# Fitting a minibinder to a Ramlibacter thioesterase

The surface covered by the binder had two parts: an exposed β-strand and the face of a helix beside it. Both belonged to a thioesterase family protein from Ramlibacter, possibly just one domain of it.

The target sequence: MLRNALTAGLAFLQPRRPASGEFTCRFRVLPWDVGVRTFKTDRYLAVVESAQVDFVIRAGLLRRFLKEGIGWVNVVQAAHFARPLRLLDAYTVTTRVECADDKHAYASFRFATEAGVHATVLLKTKFKQGRRTIAPRELLGECPSEKPELVQPLDRLG

The starting minibinder, 63 residues long: QERRVTITVNLRDKNGDESSFVVTYTDDDDGDFEEPIEELLRVFGLDPDNIVDVSVDVRVEER

A model of the two together, with the target as the first chain:
Amino acid sequence: MLRNALTAGLAFLQPRRPASGEFTCRFRVLPWDVGVRTFKTDRYLAVVESAQVDFVIRAGLLRRFLKEGIGWVNVVQAAHFARPLRLLDAYTVTTRVECADDKHAYASFRFATEAGVHATVLLKTKFKQGRRTIAPRELLGECPSEKPELVQPLDRLG
Amino acid sequence: QERRVTITVNLRDKNGDESSFVVTYTDDDDGDFEEPIEELLRVFGLDPDNIVDVSVDVRVEER
Repeated sequence: MLRNALTAGLAFLQPRRPASGEFTCRFRVLPWDVGVRTFKTDRYLAVVESAQVDFVIRAGLLRRFLKEGIGWVNVVQAAHFARPLRLLDAYTVTTRVECADDKHAYASFRFATEAGVHATVLLKTKFKQGRRTIAPRELLGECPSEKPELVQPLDRLG
Repeated sequence: QERRVTITVNLRDKNGDESSFVVTYTDDDDGDFEEPIEELLRVFGLDPDNIVDVSVDVRVEER
């Protein structure tokens, strides 16, 4: 919750840009992000939520989403944890819409430090207005239609 | 009947290096998830021939 508010505030200060680019947020690993036994999936997904908020604001979509009652639903989430993030590490999350078809947008969220990529989260997302599913290109503009290998496994899920 | 499926895969390779991945999705039937999970191994750069230990946890919540 606090992370989302700070992310939104910073996103309002950034220039608007097309949805087809890359959107990078900066974070730091806080004490409540660190688990004892394994890195907690919920913490990565909470950070991804903040990155989604940043994307919606900086891609210029927030006003329309609020006015028209548009939201999103993540129907598939796939996360790979290659290297641990440690307490107080400064890291970035880079958001990219990889492709879209008539029903879903496919996005990647790359978690990185100076040492390289620590985690990758892939999302398959629907945009909805009430019960209606909105084609992602109506909201995001031009997106690649061909699914890159990275997101192809998500097509058969959800 | 919708189900929310969470699959957690923990891996150790021949060098002792550990990693994991987690997949969460909603499924309306008893579809087979094995092939997409195997494909995720590949796209995340995990070589099955180098993996010596695998732990798979599947959790299903029905709606």

The binder's second strand paired with target residues Gln77 to Phe81, while its helix lay against that strand and the stretch from Glu149 to Leu157. All structures were computed, as was every judgment that a mutation strengthened, weakened or preserved binding; nothing was measured. Each trial mutated the template, meaning the best binder so far.

## Trial 1: Tyr25Ile and Arg42Asn

On the binder's pairing strand, Tyr25 rested against target Val76 and Leu157. On its helix, Arg42 formed a salt bridge with target Glu149. With both replaced, predicted affinity was about the same, and the template stayed.

Ile25 kept only Leu157, Asn42 found no steady partner, and binder Thr26 gained packing against target Val75. The salt bridge seemed dispensable, at least in this combination.

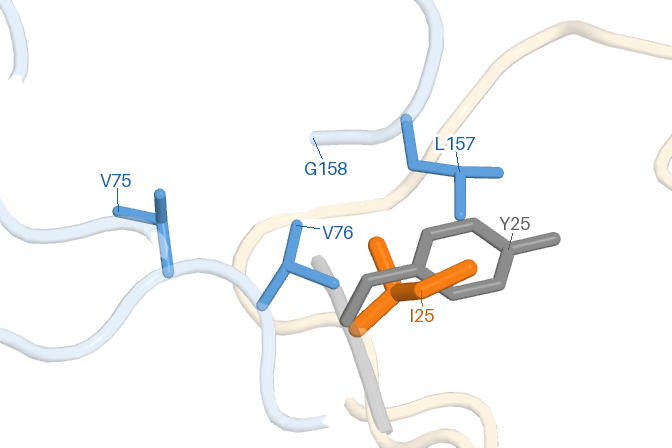
Tyr25Ile near target Val75, Val76, Leu157 and Gly158, with the old side chain gray, the new one orange and target residues blue. Here and below, any dashes link polar atoms that lie close in one sampled model; some don't hold up in repeat predictions, and the text doesn't count them.

## Trial 2: Thr24Ile and Glu39Met

Thr24 made a backbone hydrogen bond to target Gln77. Glu39, on the helix, touched target Pro153 and formed a salt bridge with Arg156. The pair was predicted to improve binding, and both mutations entered the template.

Ile24 preserved the backbone bond, while Met39 gave up the bridge and lay across target Gln152 and Pro153. A flexible, nonpolar side chain may have suited the proline ring, and isoleucine favors strands, but neither mutation was tested alone.

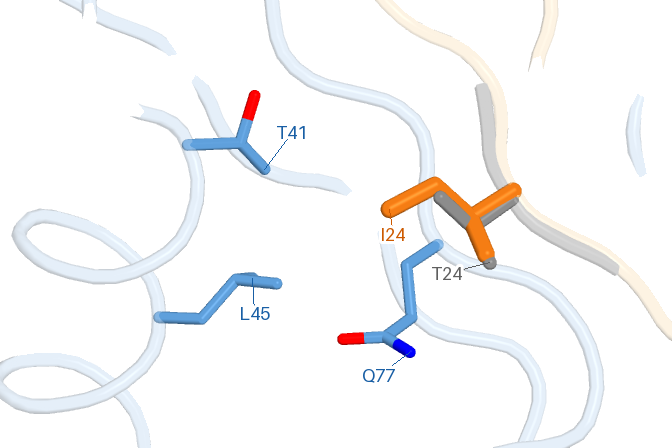
Thr24Ile beside target Thr41, Leu45 and Gln77.

## Trial 3: Ser20Gln and Met39Phe

Ser20 paired through its backbone with target Phe81, and Met39 covered target Gln152 and Pro153. This variant came out far behind in the prediction.

Gln20 added packing on Phe81, and Phe39 retained methionine's partners. However, binder Thr26 lost a backbone bond to target Val75, and binder Pro36 and Leu40 lost contact with target Leu157 and Ala78, respectively. The larger side chains may have shifted how the binder sat.

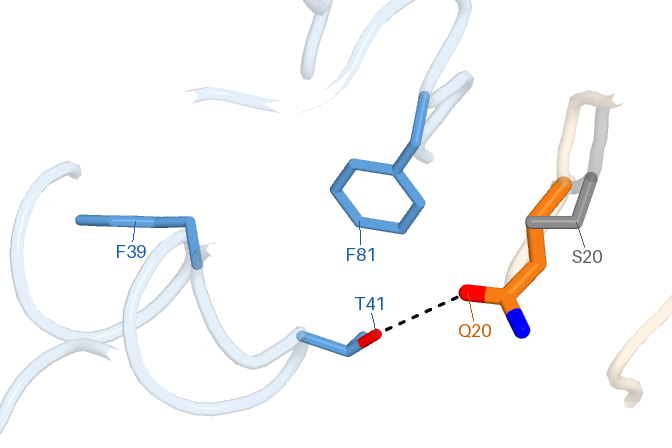
Ser20Gln with target Phe39, Thr41 and Phe81.

## Trial 4: Ser20Thr and Met39Glu

Ser20, bonded to target Phe81, now gained a methyl group, while Met39, over target Gln152 and Pro153, reverted to glutamate. Predicted affinity was lower.

Thr20 packed against Phe81, but binder Phe21 lost target His80. Glu39 touched only Pro153, without recovering its salt bridge. Reduced coverage of the target helix was one plausible cost, although threonine could also have contributed.

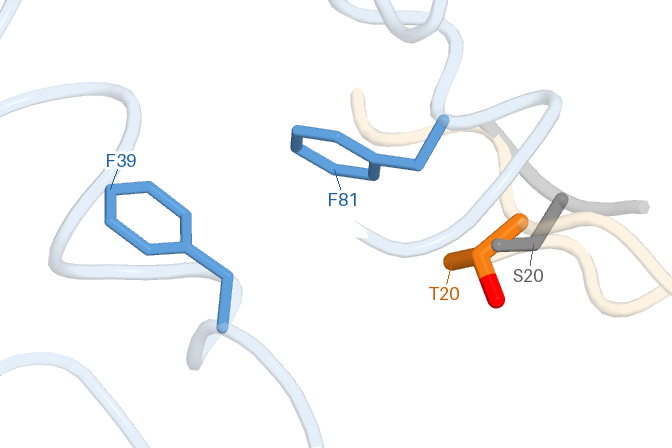
Ser20Thr next to target Phe39 and Phe81.

## Trial 5: Val23Tyr and Ile24Glu

In the middle of the pairing strand, Val23 grazed target Val76, Gln77, Ala78 and Leu157, and Ile24 held the backbone bond to Gln77. The mutations were expected to reduce affinity sharply.

The variant could not be placed confidently on the target, so its contacts were unknown. Tyrosine might have crowded the interface, or glutamate, a poorer strand former, might have weakened the pairing.

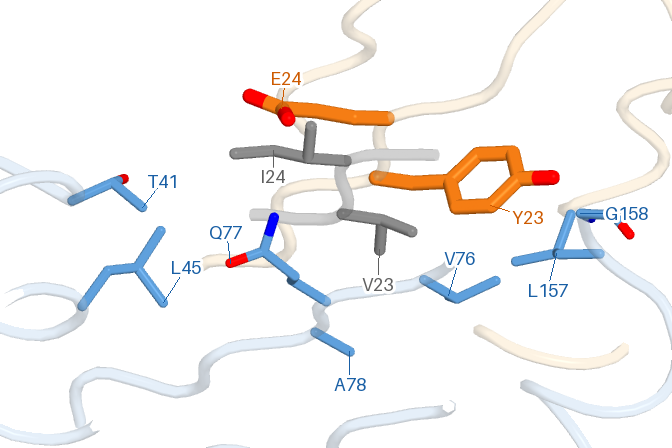
Val23Tyr and Ile24Glu laid onto the earlier design's pose, among target Thr41, Leu45, Val76, Gln77, Ala78, Leu157 and Gly158.

## Trial 6: Phe21Tyr and Glu35Asp

The strand's Phe21 leaned on target His80, and the helix's Glu35 formed a salt bridge with target Arg156. Together these conservative mutations were predicted to impair binding severely.

Tyr21 added a hydrogen bond to His80, but Asp35, one carbon shorter than glutamate, made no lasting contact. The binder's Thr26 bond and Pro36 packing also disappeared. The new hydrogen bond apparently could not offset these losses.

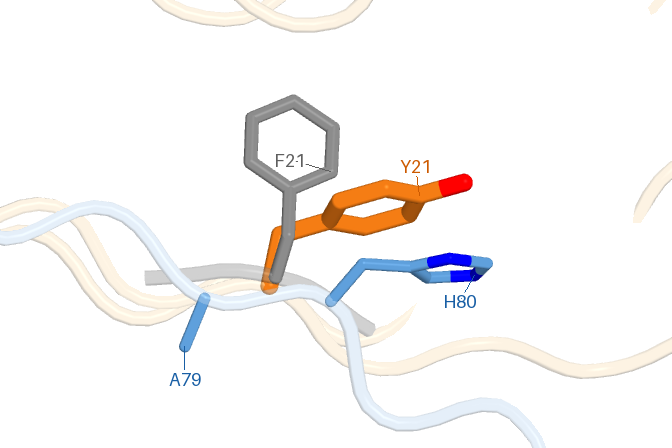
Phe21Tyr by target Ala79 and His80.

## Trial 7: Val43Tyr and Leu46Ile

Val43 nestled against Glu149, Leu150 and Pro153 on the target helix, while Leu46, in the following binder loop, touched target His80. The variant came out behind in the prediction.

Tyr43 lost Pro153, and Ile46 only brushed His80. Binder Leu40 and Phe44 also gave up contacts with the target strand, suggesting that the bulky ring had nudged the binder's helix aside.

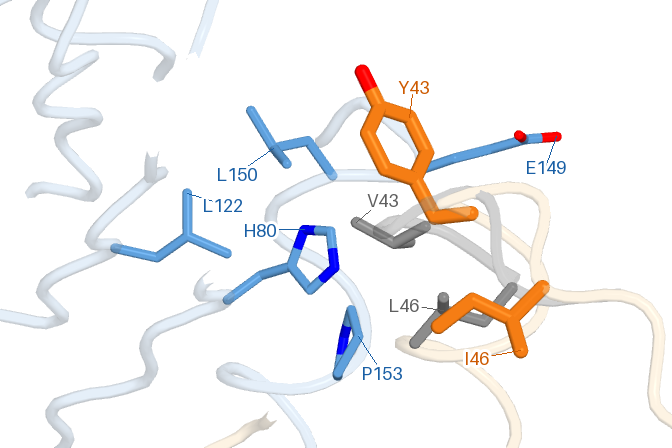
Val43Tyr and Leu46Ile with target His80, Leu122, Glu149, Leu150 and Pro153.

## Trial 8: Met39Val and Leu46Asn

Met39 spanned target Gln152 and Pro153, and Leu46 lay against target His80. Replacing them was predicted to diminish binding.

Val39 reached only Pro153, Asn46 scarcely met His80, and binder Thr26 and Leu40 lost contacts with the target strand. Shorter reach at one position and greater polarity at the other probably left less nonpolar surface buried.

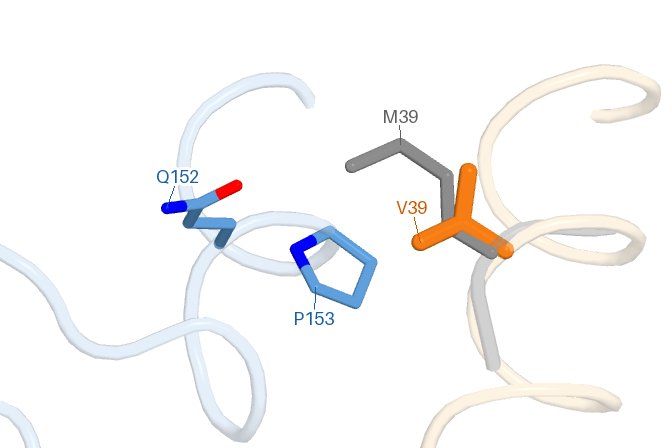
Met39Val opposite target Gln152 and Pro153.

## Trial 9: Val23Gln and Val43Asn

Two valines became polar amides: Val23, in light contact with the target strand and Leu157, and Val43, against target Glu149, Leu150 and Pro153. Predicted affinity was far lower.

No reliable binding arrangement emerged. Amides are costly to bury without hydrogen-bond partners, which could have mattered at either position.

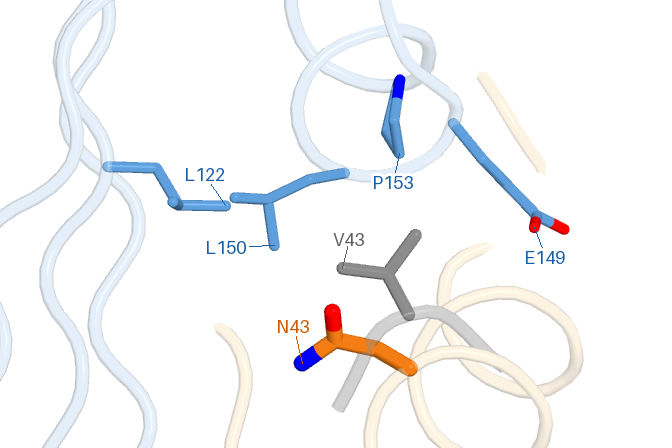
Val43Asn laid onto the earlier design's pose, near target Leu122, Glu149, Leu150 and Pro153.

## Trial 10: Thr8Val and Ser20Thr

Thr8, on the binder's first strand, had no steady target contact, whereas Ser20 paired with target Phe81. The combination was expected to reduce affinity.

Val8 stayed out of the interface. Thr20 again packed on Phe81 and binder Ser19 bonded to target His80, while binder Phe44 lost target Ala78. Suspicion fell on threonine, although an indirect effect of Val8 remained possible.

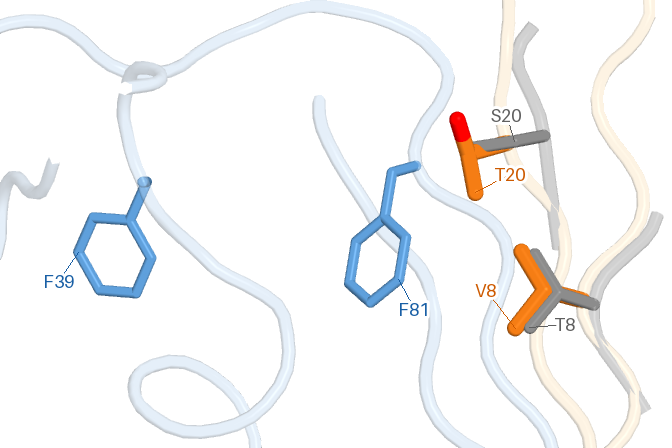
Ser20Thr and Thr8Val, with target Phe39 and Phe81.

## Trial 11: Val23Ala and Pro36Tyr

Val23 skimmed the target strand and Leu157, and the helix's Pro36 rested on that same leucine. In the prediction, the variant finished far behind.

Tyr36 reached target Arg156 as well as Leu157, but Ala23 only grazed Gln77 and Ala78. Binder Leu40 and Phe44 both lost Ala78, and the Thr26 backbone bond went too. A smaller strand residue and a larger helix residue may have unsettled the fit.

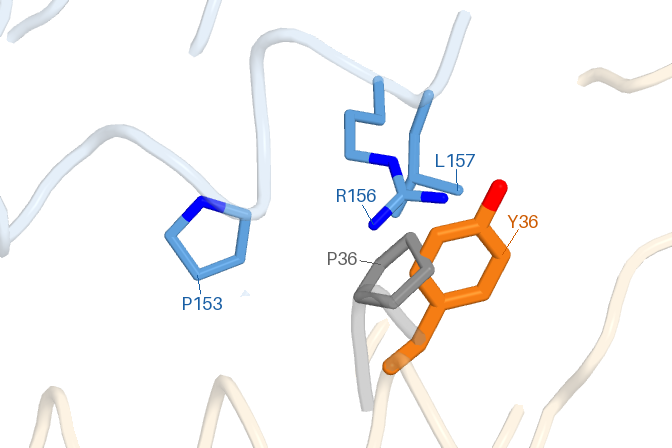
Pro36Tyr against target Pro153, Arg156 and Leu157.

## Trial 12: Tyr25Gly and Phe44Trp

Tyr25 covered target Val76 and Leu157. From the binder's helix, Phe44 reached across target Ala78, Ala79, His80, Thr120 and Leu122. These mutations were predicted to diminish binding greatly.

Gly25 kept only faint contact with target Val75 and Val76, and Trp44 retained all of phenylalanine's partners except Thr120. Glycine probably removed useful packing and loosened the strand, so tryptophan's own effect was unclear.

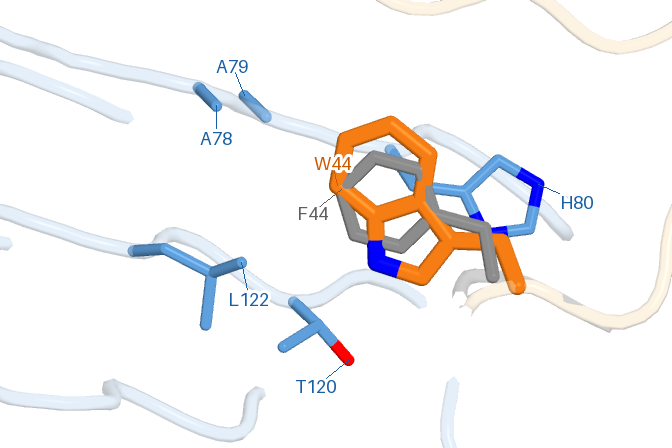
Phe44Trp over target Ala78, Ala79, His80, Thr120 and Leu122.

## Trial 13: Ile24Val and Phe44Leu

Ile24 bonded through its backbone to target Gln77, and Phe44 filled the patch between target Ala78, His80 and Leu122. With both side chains made smaller, predicted affinity was much lower.

Val24 maintained the backbone bond, but Leu44 touched His80 alone. Losing the ring's broad coverage was the likelier cause, though it was not isolated.

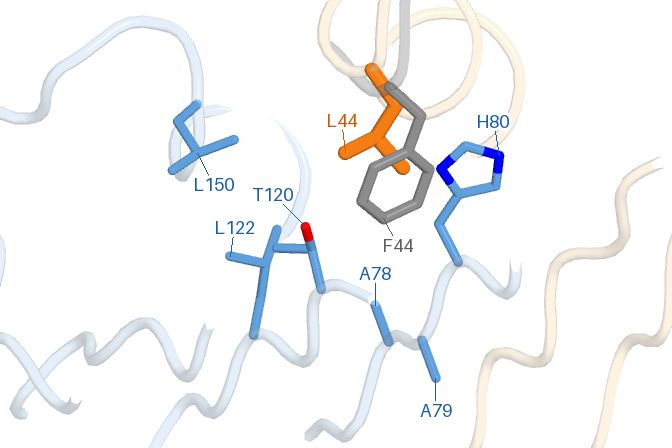
Phe44Leu with target Ala78, Ala79, His80, Thr120, Leu122 and Leu150.

## Trial 14: Glu2Arg and Ser20Thr

Glu2, in a loop at the binder's start, made no consistent target contact, while Ser20 held its backbone bond to target Phe81. This pair was predicted to impair binding.

Arg2 found no partner either. Thr20 packed on Phe81, and binder Thr26 lost its bond to target Val75. Threonine had now fallen behind with three different companions, suggesting that serine suited this position better, for reasons the contacts left unclear.

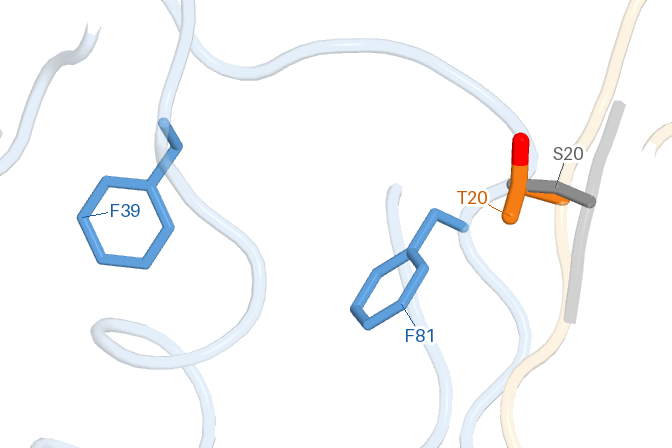
Ser20Thr alongside target Phe39 and Phe81.

## Trial 15: Asp17Lys and Phe21Ile

Asp17, early in the pairing strand, had no steady partner, and Phe21 lay on target His80. The mutations were predicted to boost binding, and both were carried into the template.

Lys17 just brushed target Ala82, Ile21 kept His80, and binder Ser19 gained a hydrogen bond to that histidine. That bond had also appeared in variants that fell behind, so the contacts explained little. Isoleucine's preference for strands or the charge reversal might have helped.

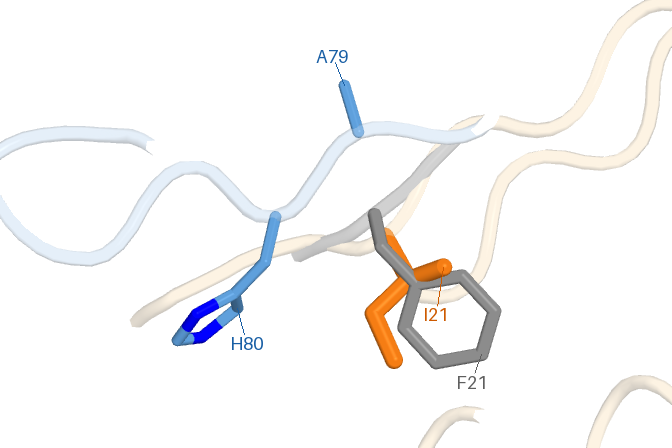
Phe21Ile beside target Ala79 and His80.

## Trial 16: Arg4Ile and Ser19His

Arg4, on the first strand, lightly touched target Gln77. Ser19, on the pairing strand, bonded to target His80 and contacted Ala82. Predicted binding was essentially unchanged, so the template was retained.

Ile4 had no steady contact. His19 kept serine's interactions and added packing on His80, while binder Leu46 lost that histidine. The gains and losses may have cancelled.

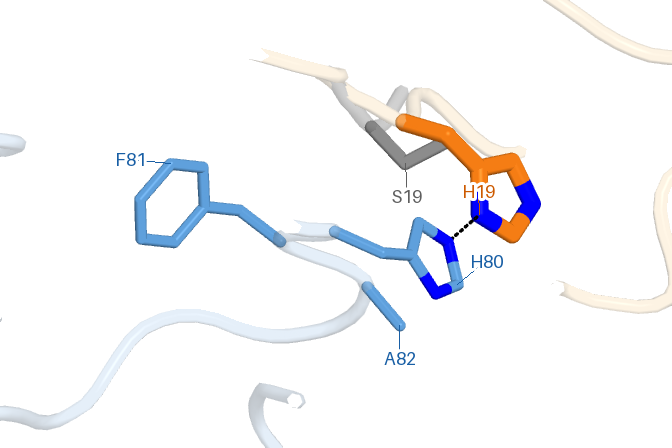
Ser19His near target His80, Phe81 and Ala82.

## What this target wants from a binder

The best design came from trial 15 and carried Asp17Lys, Phe21Ile, Thr24Ile and Glu39Met. Its predicted binding was far better than the starting design's, and its interface was modelled with confidence.

Its sequence: QERRVTITVNLRDKNGKESSIVVIYTDDDDGDFEEPIEMLLRVFGLDPDNIVDVSVDVRVEER

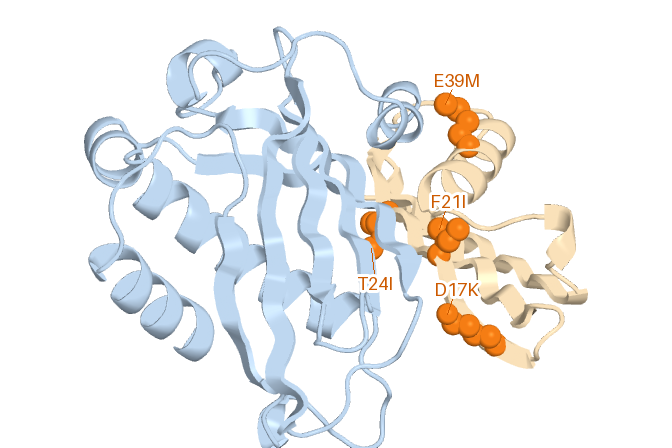
The final complex, with the target pale blue, the binder pale orange and side chains that differ from the start as orange spheres.

Since mutations always came in pairs, preferences at single positions remained inferences. The predictions favored a binder strand whose residues 20, 22 and 24 made backbone bonds to target Phe81, Ala79 and Gln77. Along it, they favored a small serine at 20, β-branched nonpolar residues from 21 to 24, and a substantial hydrophobic side chain at 25 against target Leu157.

On the binder's helix, they favored phenylalanine at 44, spanning target Ala79, His80, Thr120 and Leu122. Around target Pro153, they favored flexible Met39 and compact Val43, alongside the untested Leu40. The best design also kept Pro36 on target Leu157, Leu46 on target His80 and Glu35 bridging to target Arg156, whereas the Arg42 salt bridge appeared optional.

The predictions argued against larger residues at binder position 20, any tested replacement of Val23, Val43 or Phe44, glycine at 25, and aromatic rings at 36 or 39. Above all, they favored keeping the strand and helix seated together, since a new local contact often came with losses elsewhere.